The surface this nanobody covers is mostly helical, with aromatic and small side chains set among charged ones, and it extends onto the loop at the target's N-terminus. The target is a small protein described only as a cytoplasmic protein. Every structure and binding outcome here is computed, and none comes from measurement.

Target sequence: MNYQGNEKMRDDVAEIANELYELWQKVERFEKEYGFNSTNLADRLAGRLVGTMGPKLAELNRFMADVDFQFQD

Starting nanobody: QVQLAESGGGLVQAGGSLRLSCAASGRGVEIKVMGWFRQAPGKERDFVAGIIWESGSTYYADSVKGRFTITRDNYKNTLYLQMDSLKPEDTAVYYCKGTFLPERPGMYIYVWGQGTLVTVSS

Structure prediction before any mutation:
Amino acid sequence: MNYQGNEKMRDDVAEIANELYELWQKVERFEKEYGFNSTNLADRLAGRLVGTMGPKLAELNRFMADVDFQFQD
Amino acid sequence: QVQLAESGGGLVQAGGSLRLSCAASGRGVEIKVMGWFRQAPGKERDFVAGIIWESGSTYYADSVKGRFTITRDNYKNTLYLQMDSLKPEDTAVYYCKGTFLPERPGMYIYVWGQGTLVTVSS
């Protein structure tokens, strides 16, 4: 693990990954509230459309984790 | 959702030993990597030791190699740091850090513990 000498940069990468996860949680809550818990058709459509962000946020999070992994031996 | 709880810090004389523990808790969470970092007053937080959870592969900072031993317990989801031959220079707040994969697939999170103080008196 190539942490020594790169601590700050790797911590900054980890923070970005964490922020993507937090945003994913907000998207999941939006999808649940509007896409599943509402009887309003517009709400259900918006909730489902916004919910498609979930997989995209997961991809970005994994990219950030992969950047971090480049510094492992 | 994922929490790390450190314990085992305290006051010890130079040449002594301490064992730190870090318990990971959280529902449906896979541990990928865990490690120890330390921060002395007025200094940056420095890497101490790390372990890749699945393989058990370990890594150490040069300053602690041969004196500190990192281990894990898969059943308790607990990380340990055995610190031997302690020096006043080892005085710091020790932090546990983990990389986790929550039940929802394909996303990683990074979590820090609260820290535990280790004081080594001359």

Residues are numbered sequentially along each chain, not by an antibody scheme. In the starting model, the binder's CDR3 loop lies across the target's helices, while its framework, CDR1 and CDR2 meet the N-terminal region. Each variant is made from, and compared with, the best design so far, called the template.

With E54G+P105A, predicted binding is about unchanged relative to the template. Position 54 in CDR2 has no steady contact with either side chain. In CDR3, Pro105 only grazes the target's Arg62, whereas alanine rests against the target's Trp24. A small nonpolar replacement seems acceptable here, but the template stays.

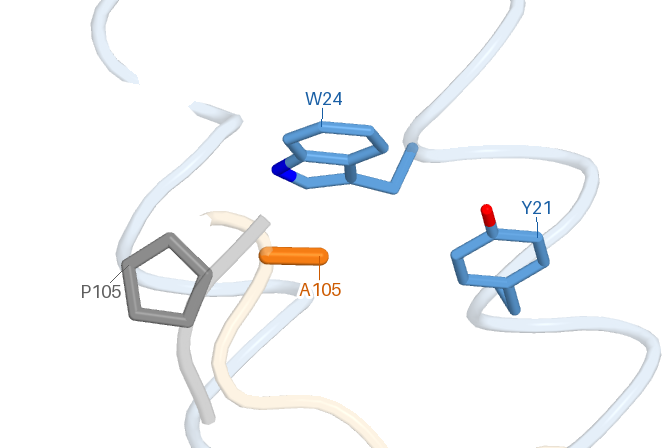
P105A near the target's Tyr21 and Trp24, with the old side chain gray, the new one orange and target residues blue. Dashes in these pictures mark polar contacts in a single prediction; a bond that most other predictions lack is treated as absent in the text.

For this binder, V33N+R104G is predicted to help binding, and it becomes the template. Asparagine in CDR1 touches the target's Met1, as valine did. Glycine in CDR3 gives up arginine's contact with the target's Trp24 and its salt bridge to Glu28. Elsewhere, the binder's Phe47 and Tyr59 reach the target's Asn2 and its Thr99 reaches Phe69, while its Lys97 loses a salt bridge to Asp11. The binder may be settling differently, though this pair alone cannot show which change is responsible.

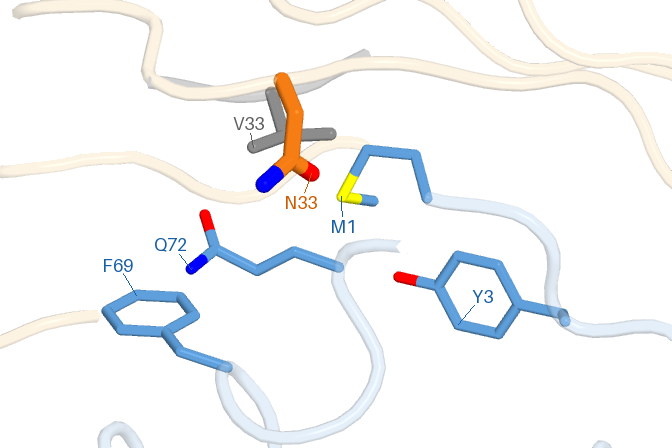
V33N with the target's Met1, Tyr3, Phe69 and Gln72.

When N33L+Y108N is applied, binding should weaken sharply, and the model cannot place the binder reliably. In the template, Asn33 meets the target's Met1, and Tyr108 in CDR3 lies against the target's Arg62, Ala65 and Phe69 while its backbone hydrogen-bonds to Asn61. Asparagine is too small and polar to replace that ring, a plausible cause, although Leu33 may contribute. Neither change is kept.

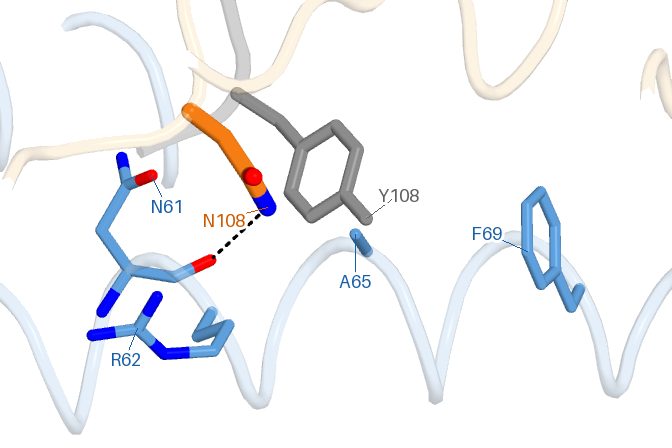
Y108N with the target's Asn61, Arg62, Ala65 and Phe69.

The variant I109T+Y110H has far weaker predicted binding than the template and no dependable docked structure, so it is dropped. In CDR3, Ile109 normally leans on the target's Tyr21, while Tyr110 covers Ala14 and Ala17 and hydrogen-bonds to Asp68. Both replacements are smaller and more polar, which probably suits these nonpolar contacts poorly.

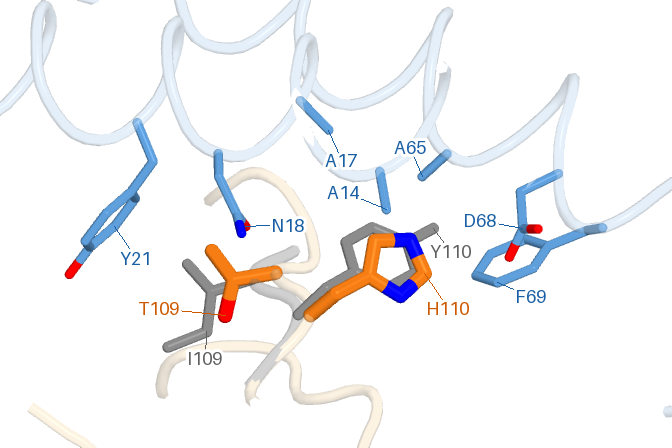
I109T+Y110H laid onto the template's pose, with target residues including Ala14, Ala17, Tyr21 and Asp68.

For this binder, P102S+Y110F is predicted to be roughly neutral and is not adopted. Serine in CDR3 only brushes the target's Tyr21, against which proline rested. Phenylalanine loses the hydrogen bond to the target's Asp68 but still covers Ala14 and Ala17, touches Ala65 and keeps the backbone bond to Asn18. Although the binder's Phe47 also loses contacts, the result suggests that the ring at 110 matters more than its hydroxyl.

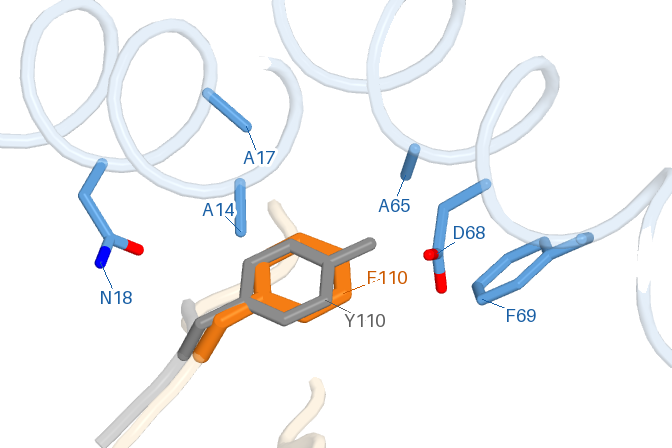
Y110F with target residues including Ala14, Ala17, Ala65 and Asp68.

When Y59F+G106E is applied, binding should stay much the same, so the template stands. Phenylalanine in CDR2 meets the target's Met1 and Asn2 just as tyrosine did. Glutamate in CDR3 preserves glycine's backbone hydrogen bond to the target's Arg62 and lies alongside that residue, but forms no salt bridge despite the opposite charge.

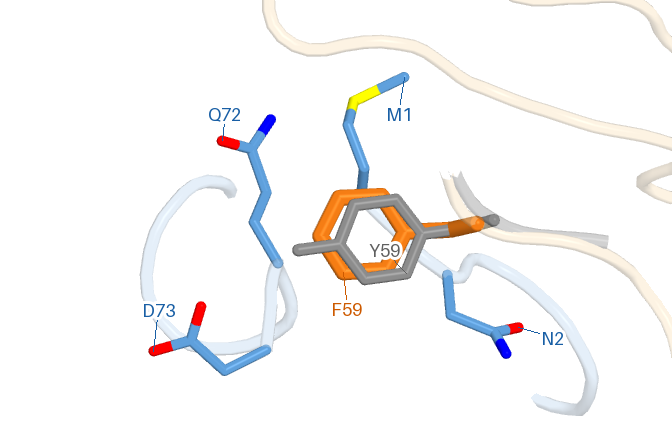
Y59F with the target's Met1, Asn2, Gln72 and Asp73.

T99I leaves predicted binding about level with the template and is not carried forward. Threonine and isoleucine at this CDR3 position both touch the target's Phe69, so the more hydrophobic side chain finds no new partner. The binder's Lys97 regains its salt bridge to the target's Asp11, with no evident benefit.

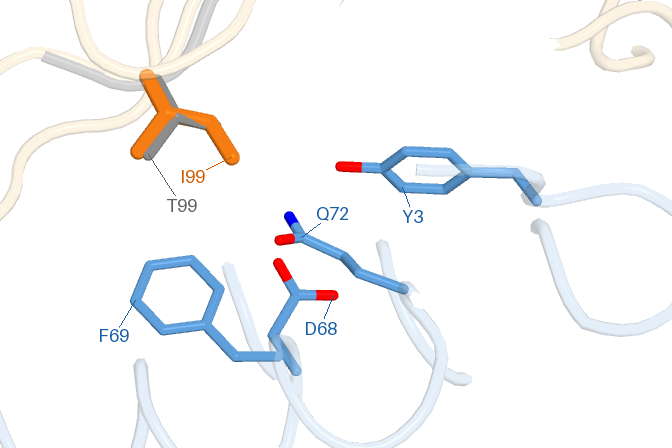
T99I with the target's Tyr3, Asp68, Phe69 and Gln72.

For this binder, K97Q+G106V is expected to help binding, and both changes enter the template. Lys97, at the base of CDR3, had only a glancing contact with the target's Tyr3. Glutamine instead hydrogen-bonds to the target's Arg10, plausibly a better neighbor for a neutral amide than for another positive charge. Valine keeps the backbone bond to the target's Arg62 and adds side-chain contact. The binder's Tyr60 also gains a backbone hydrogen bond to the target's Asn2, while its Thr99 leaves Phe69.

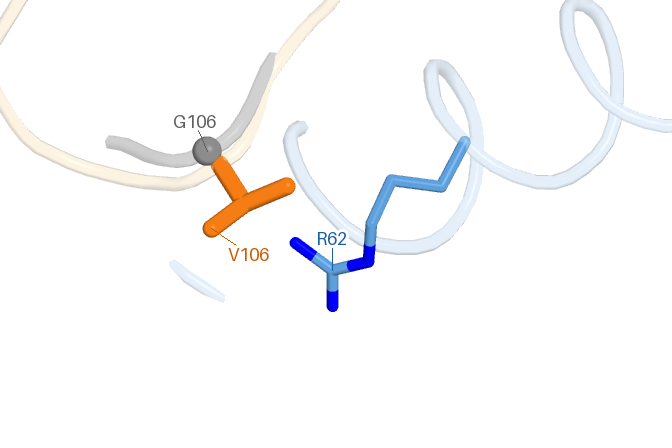
G106V beside the target's Arg62.

When Y110Q is applied, binding should weaken greatly, and no trustworthy placement emerges. The template's tyrosine spans the target's Arg10, Ala14, Ala17 and Asn18 and hydrogen-bonds to Asp68. Glutamine can form hydrogen bonds but has no broad, flat face. Since phenylalanine was tolerated, a large hydrophobic ring appears to be the requirement, and tyrosine stays.

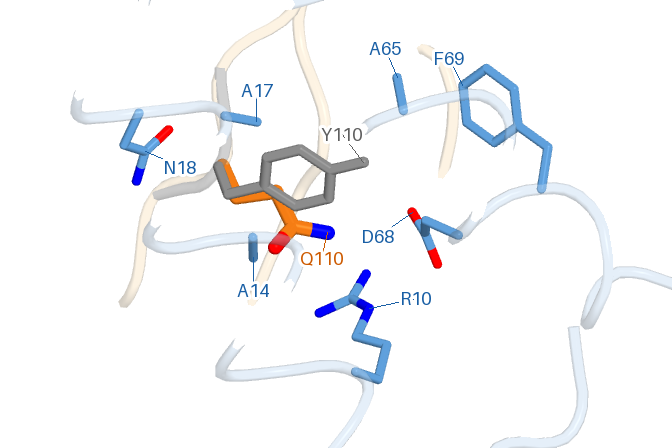
Y110Q laid onto the template's pose, with target residues including Arg10, Ala14, Ala17 and Asp68.

With K32R+T99I, predicted binding is weaker than the template's, and the pair is discarded. Lys32 in CDR1 had no steady contact, and Thr99 only skimmed the target's Arg10. Both replacements touch the target's Phe69, but the binder's Tyr59 and Tyr60 lose their contacts with the target's Asn2. Reaching Phe69 may cost some fit at the N-terminus. T99I was neutral earlier, but on a different template, so Arg32 cannot be singled out.

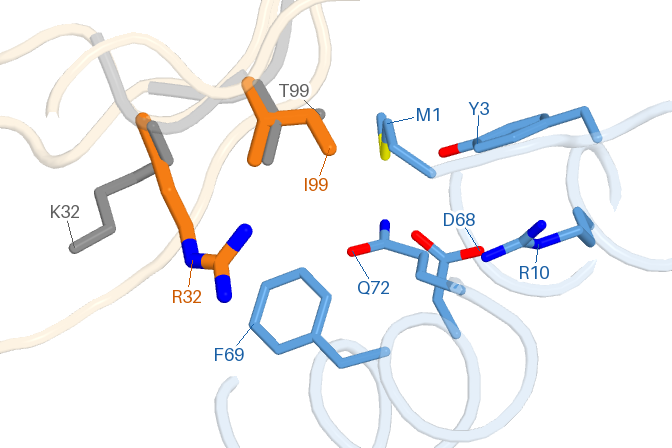
K32R+T99I with target residues including Met1, Arg10 and Phe69.

For this binder, V106D+Y108L is predicted to hinder binding and is set aside. Aspartate trades valine's backbone bond and packing with the target's Arg62 for a salt bridge. Leucine retains tyrosine's contacts with the target's Asn61, Arg62 and Ala65 but does not reach Phe69. Either loss could matter, and the new charge pair does not make up the difference.

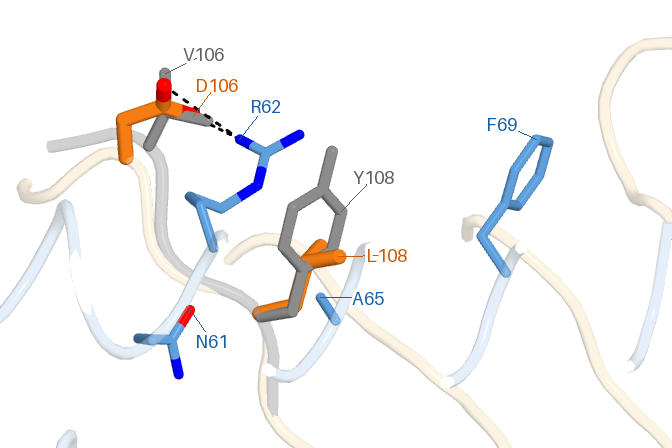
V106D+Y108L with the target's Asn61, Arg62, Ala65 and Phe69.

When V106G is applied, binding should persist about unchanged, and valine is retained. Glycine loses the side-chain contact with the target's Arg62 but keeps the backbone hydrogen bond. This reversal suggests that valine adds little and that the gain from K97Q+G106V comes mainly from Gln97.

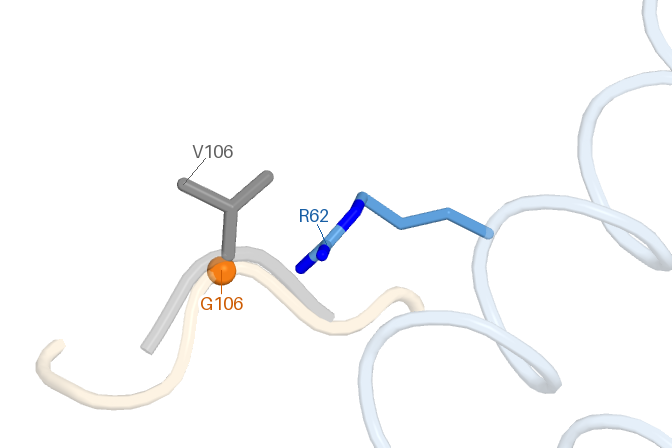
V106G beside the target's Arg62.

G28D gives essentially the same predicted binding as the template, which remains in place. Neither glycine nor aspartate at this CDR1 position makes steady contact with the target, so the added charge has no apparent partner.

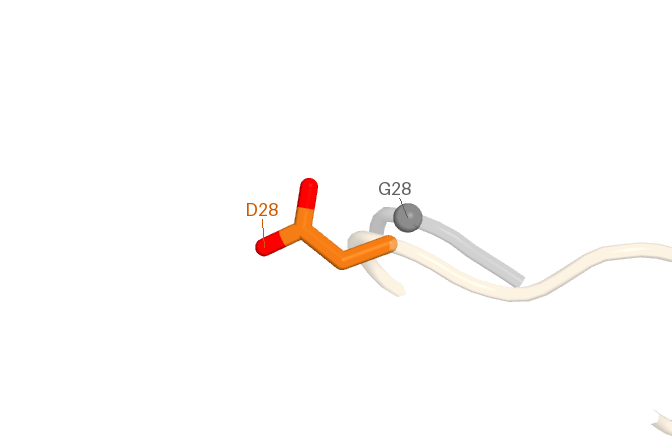
G28D, with no target residue close enough to be drawn.

For this binder, P105E is predicted to hinder binding severely, leaving its position on the target uncertain. The template's proline sits against the target's Trp24. Alanine was tolerated here, so losing proline's rigidity is an unlikely explanation on its own. More probably, a longer, negatively charged side chain is ill suited to this aromatic patch. Proline stays.

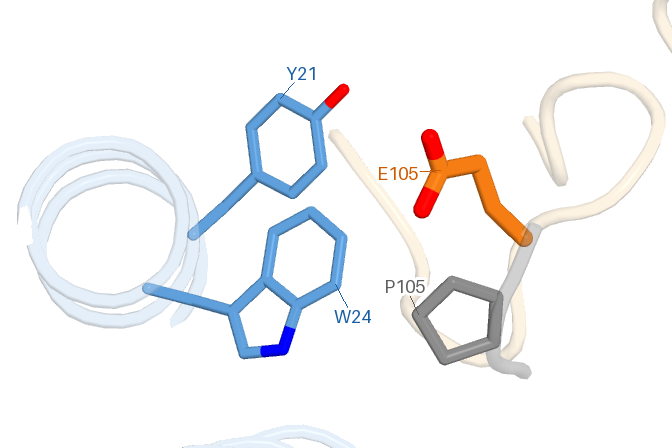
P105E with the target's Tyr21 and Trp24.

When I51V+I109A is applied, binding should fall steeply, with no reliable complex modelled, so neither change is kept. Ile51 in CDR2 has only marginal contact with the target's Met1, and valine is a conservative replacement. Alanine removes most of the side chain that meets the target's Tyr21. This is the likelier cause and agrees with the I109T pair, although position 109 is never changed alone.

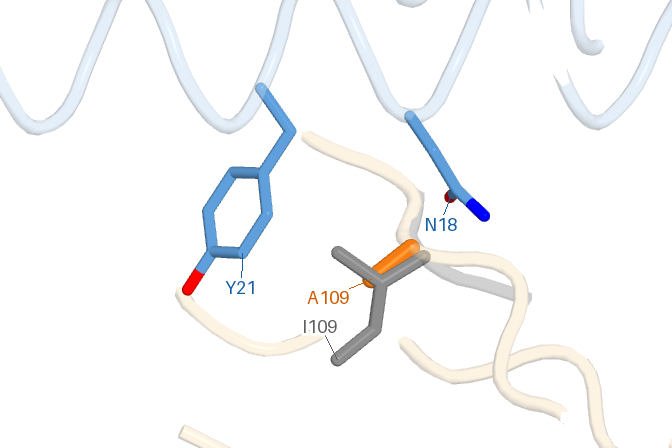
I109A with the target's Asn18 and Tyr21.

With G104R, predicted binding weakens relative to the template, so glycine remains. The restored arginine recovers none of its original contacts, and the binder's Phe47, Tyr59 and Tyr60 all lose touch with the target's Asn2. Glycine may permit a CDR3 shape that seats the whole binder better. This supports a role for R104G in the earlier gain.

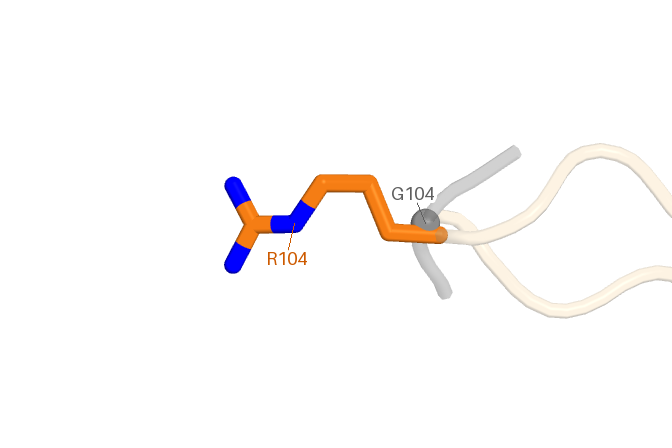
G104R, with no target residue close enough to be drawn.

For this binder, P102I is predicted to help binding, and it joins the template. Isoleucine rests against the target's Tyr21, as proline did. The binder's Pro105 gains a backbone hydrogen bond to the target's Arg62, while its Val106 loses side-chain contact there. Isoleucine may cover the ring better or let the loop adjust, but the contacts do not settle which.

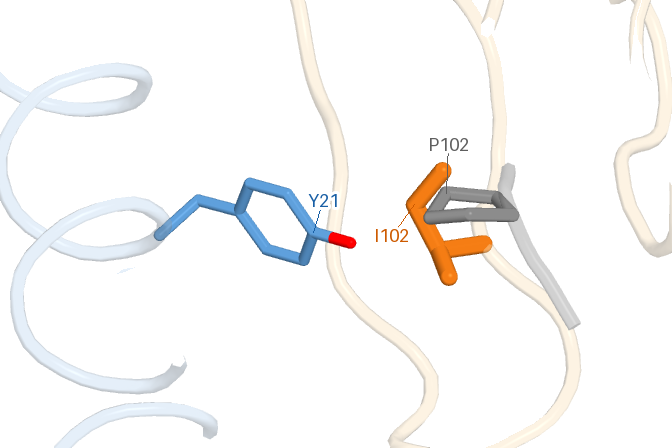
P102I beside the target's Tyr21.

The best design overall carries V33N+K97Q+P102I+R104G+G106V. Its interface is modelled with confidence, and its predicted binding is far better than that of the starting nanobody.

Final nanobody: QVQLAESGGGLVQAGGSLRLSCAASGRGVEIKNMGWFRQAPGKERDFVAGIIWESGSTYYADSVKGRFTITRDNYKNTLYLQMDSLKPEDTAVYYCQGTFLIEGPVMYIYVWGQGTLVTVSS

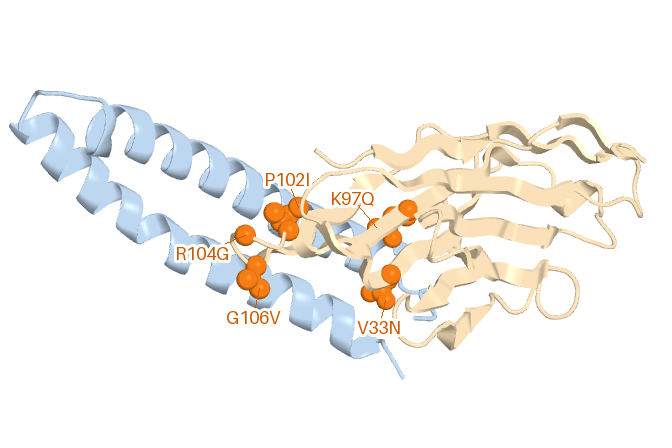
The final complex, with the target pale blue, the binder pale orange and side chains that differ from the start as orange spheres.

Against this target, the predictions favor a CDR3 that lays hydrophobic side chains across the helices. The clearest need is tyrosine or phenylalanine at binder position 110, over the target's Ala14 and Ala17. Paired changes also point to an aromatic residue at 108 that reaches the target's Phe69, and a bulky aliphatic one at 109 against Tyr21. Isoleucine at 102 suits that same ring, and proline or alanine at 105 suits the target's Trp24. The binder's Met107 contacts both rings but is never varied.

Around this core, the models favor glutamine at binder position 97 facing the target's Arg10, glycine at 104, and a backbone hydrogen bond from 106 to the target's Arg62, which several side chains allow. They also tend to favor designs in which the binder's Phe47, Tyr59 and Tyr60 stay against the target's N-terminal loop. The changes to avoid, by these predictions, are glutamate at 105, arginine at 104, and smaller or more polar side chains at 108 to 110, apart from the tolerated loss of the hydroxyl at 110. An added salt bridge is not, by itself, a sign of better predicted binding.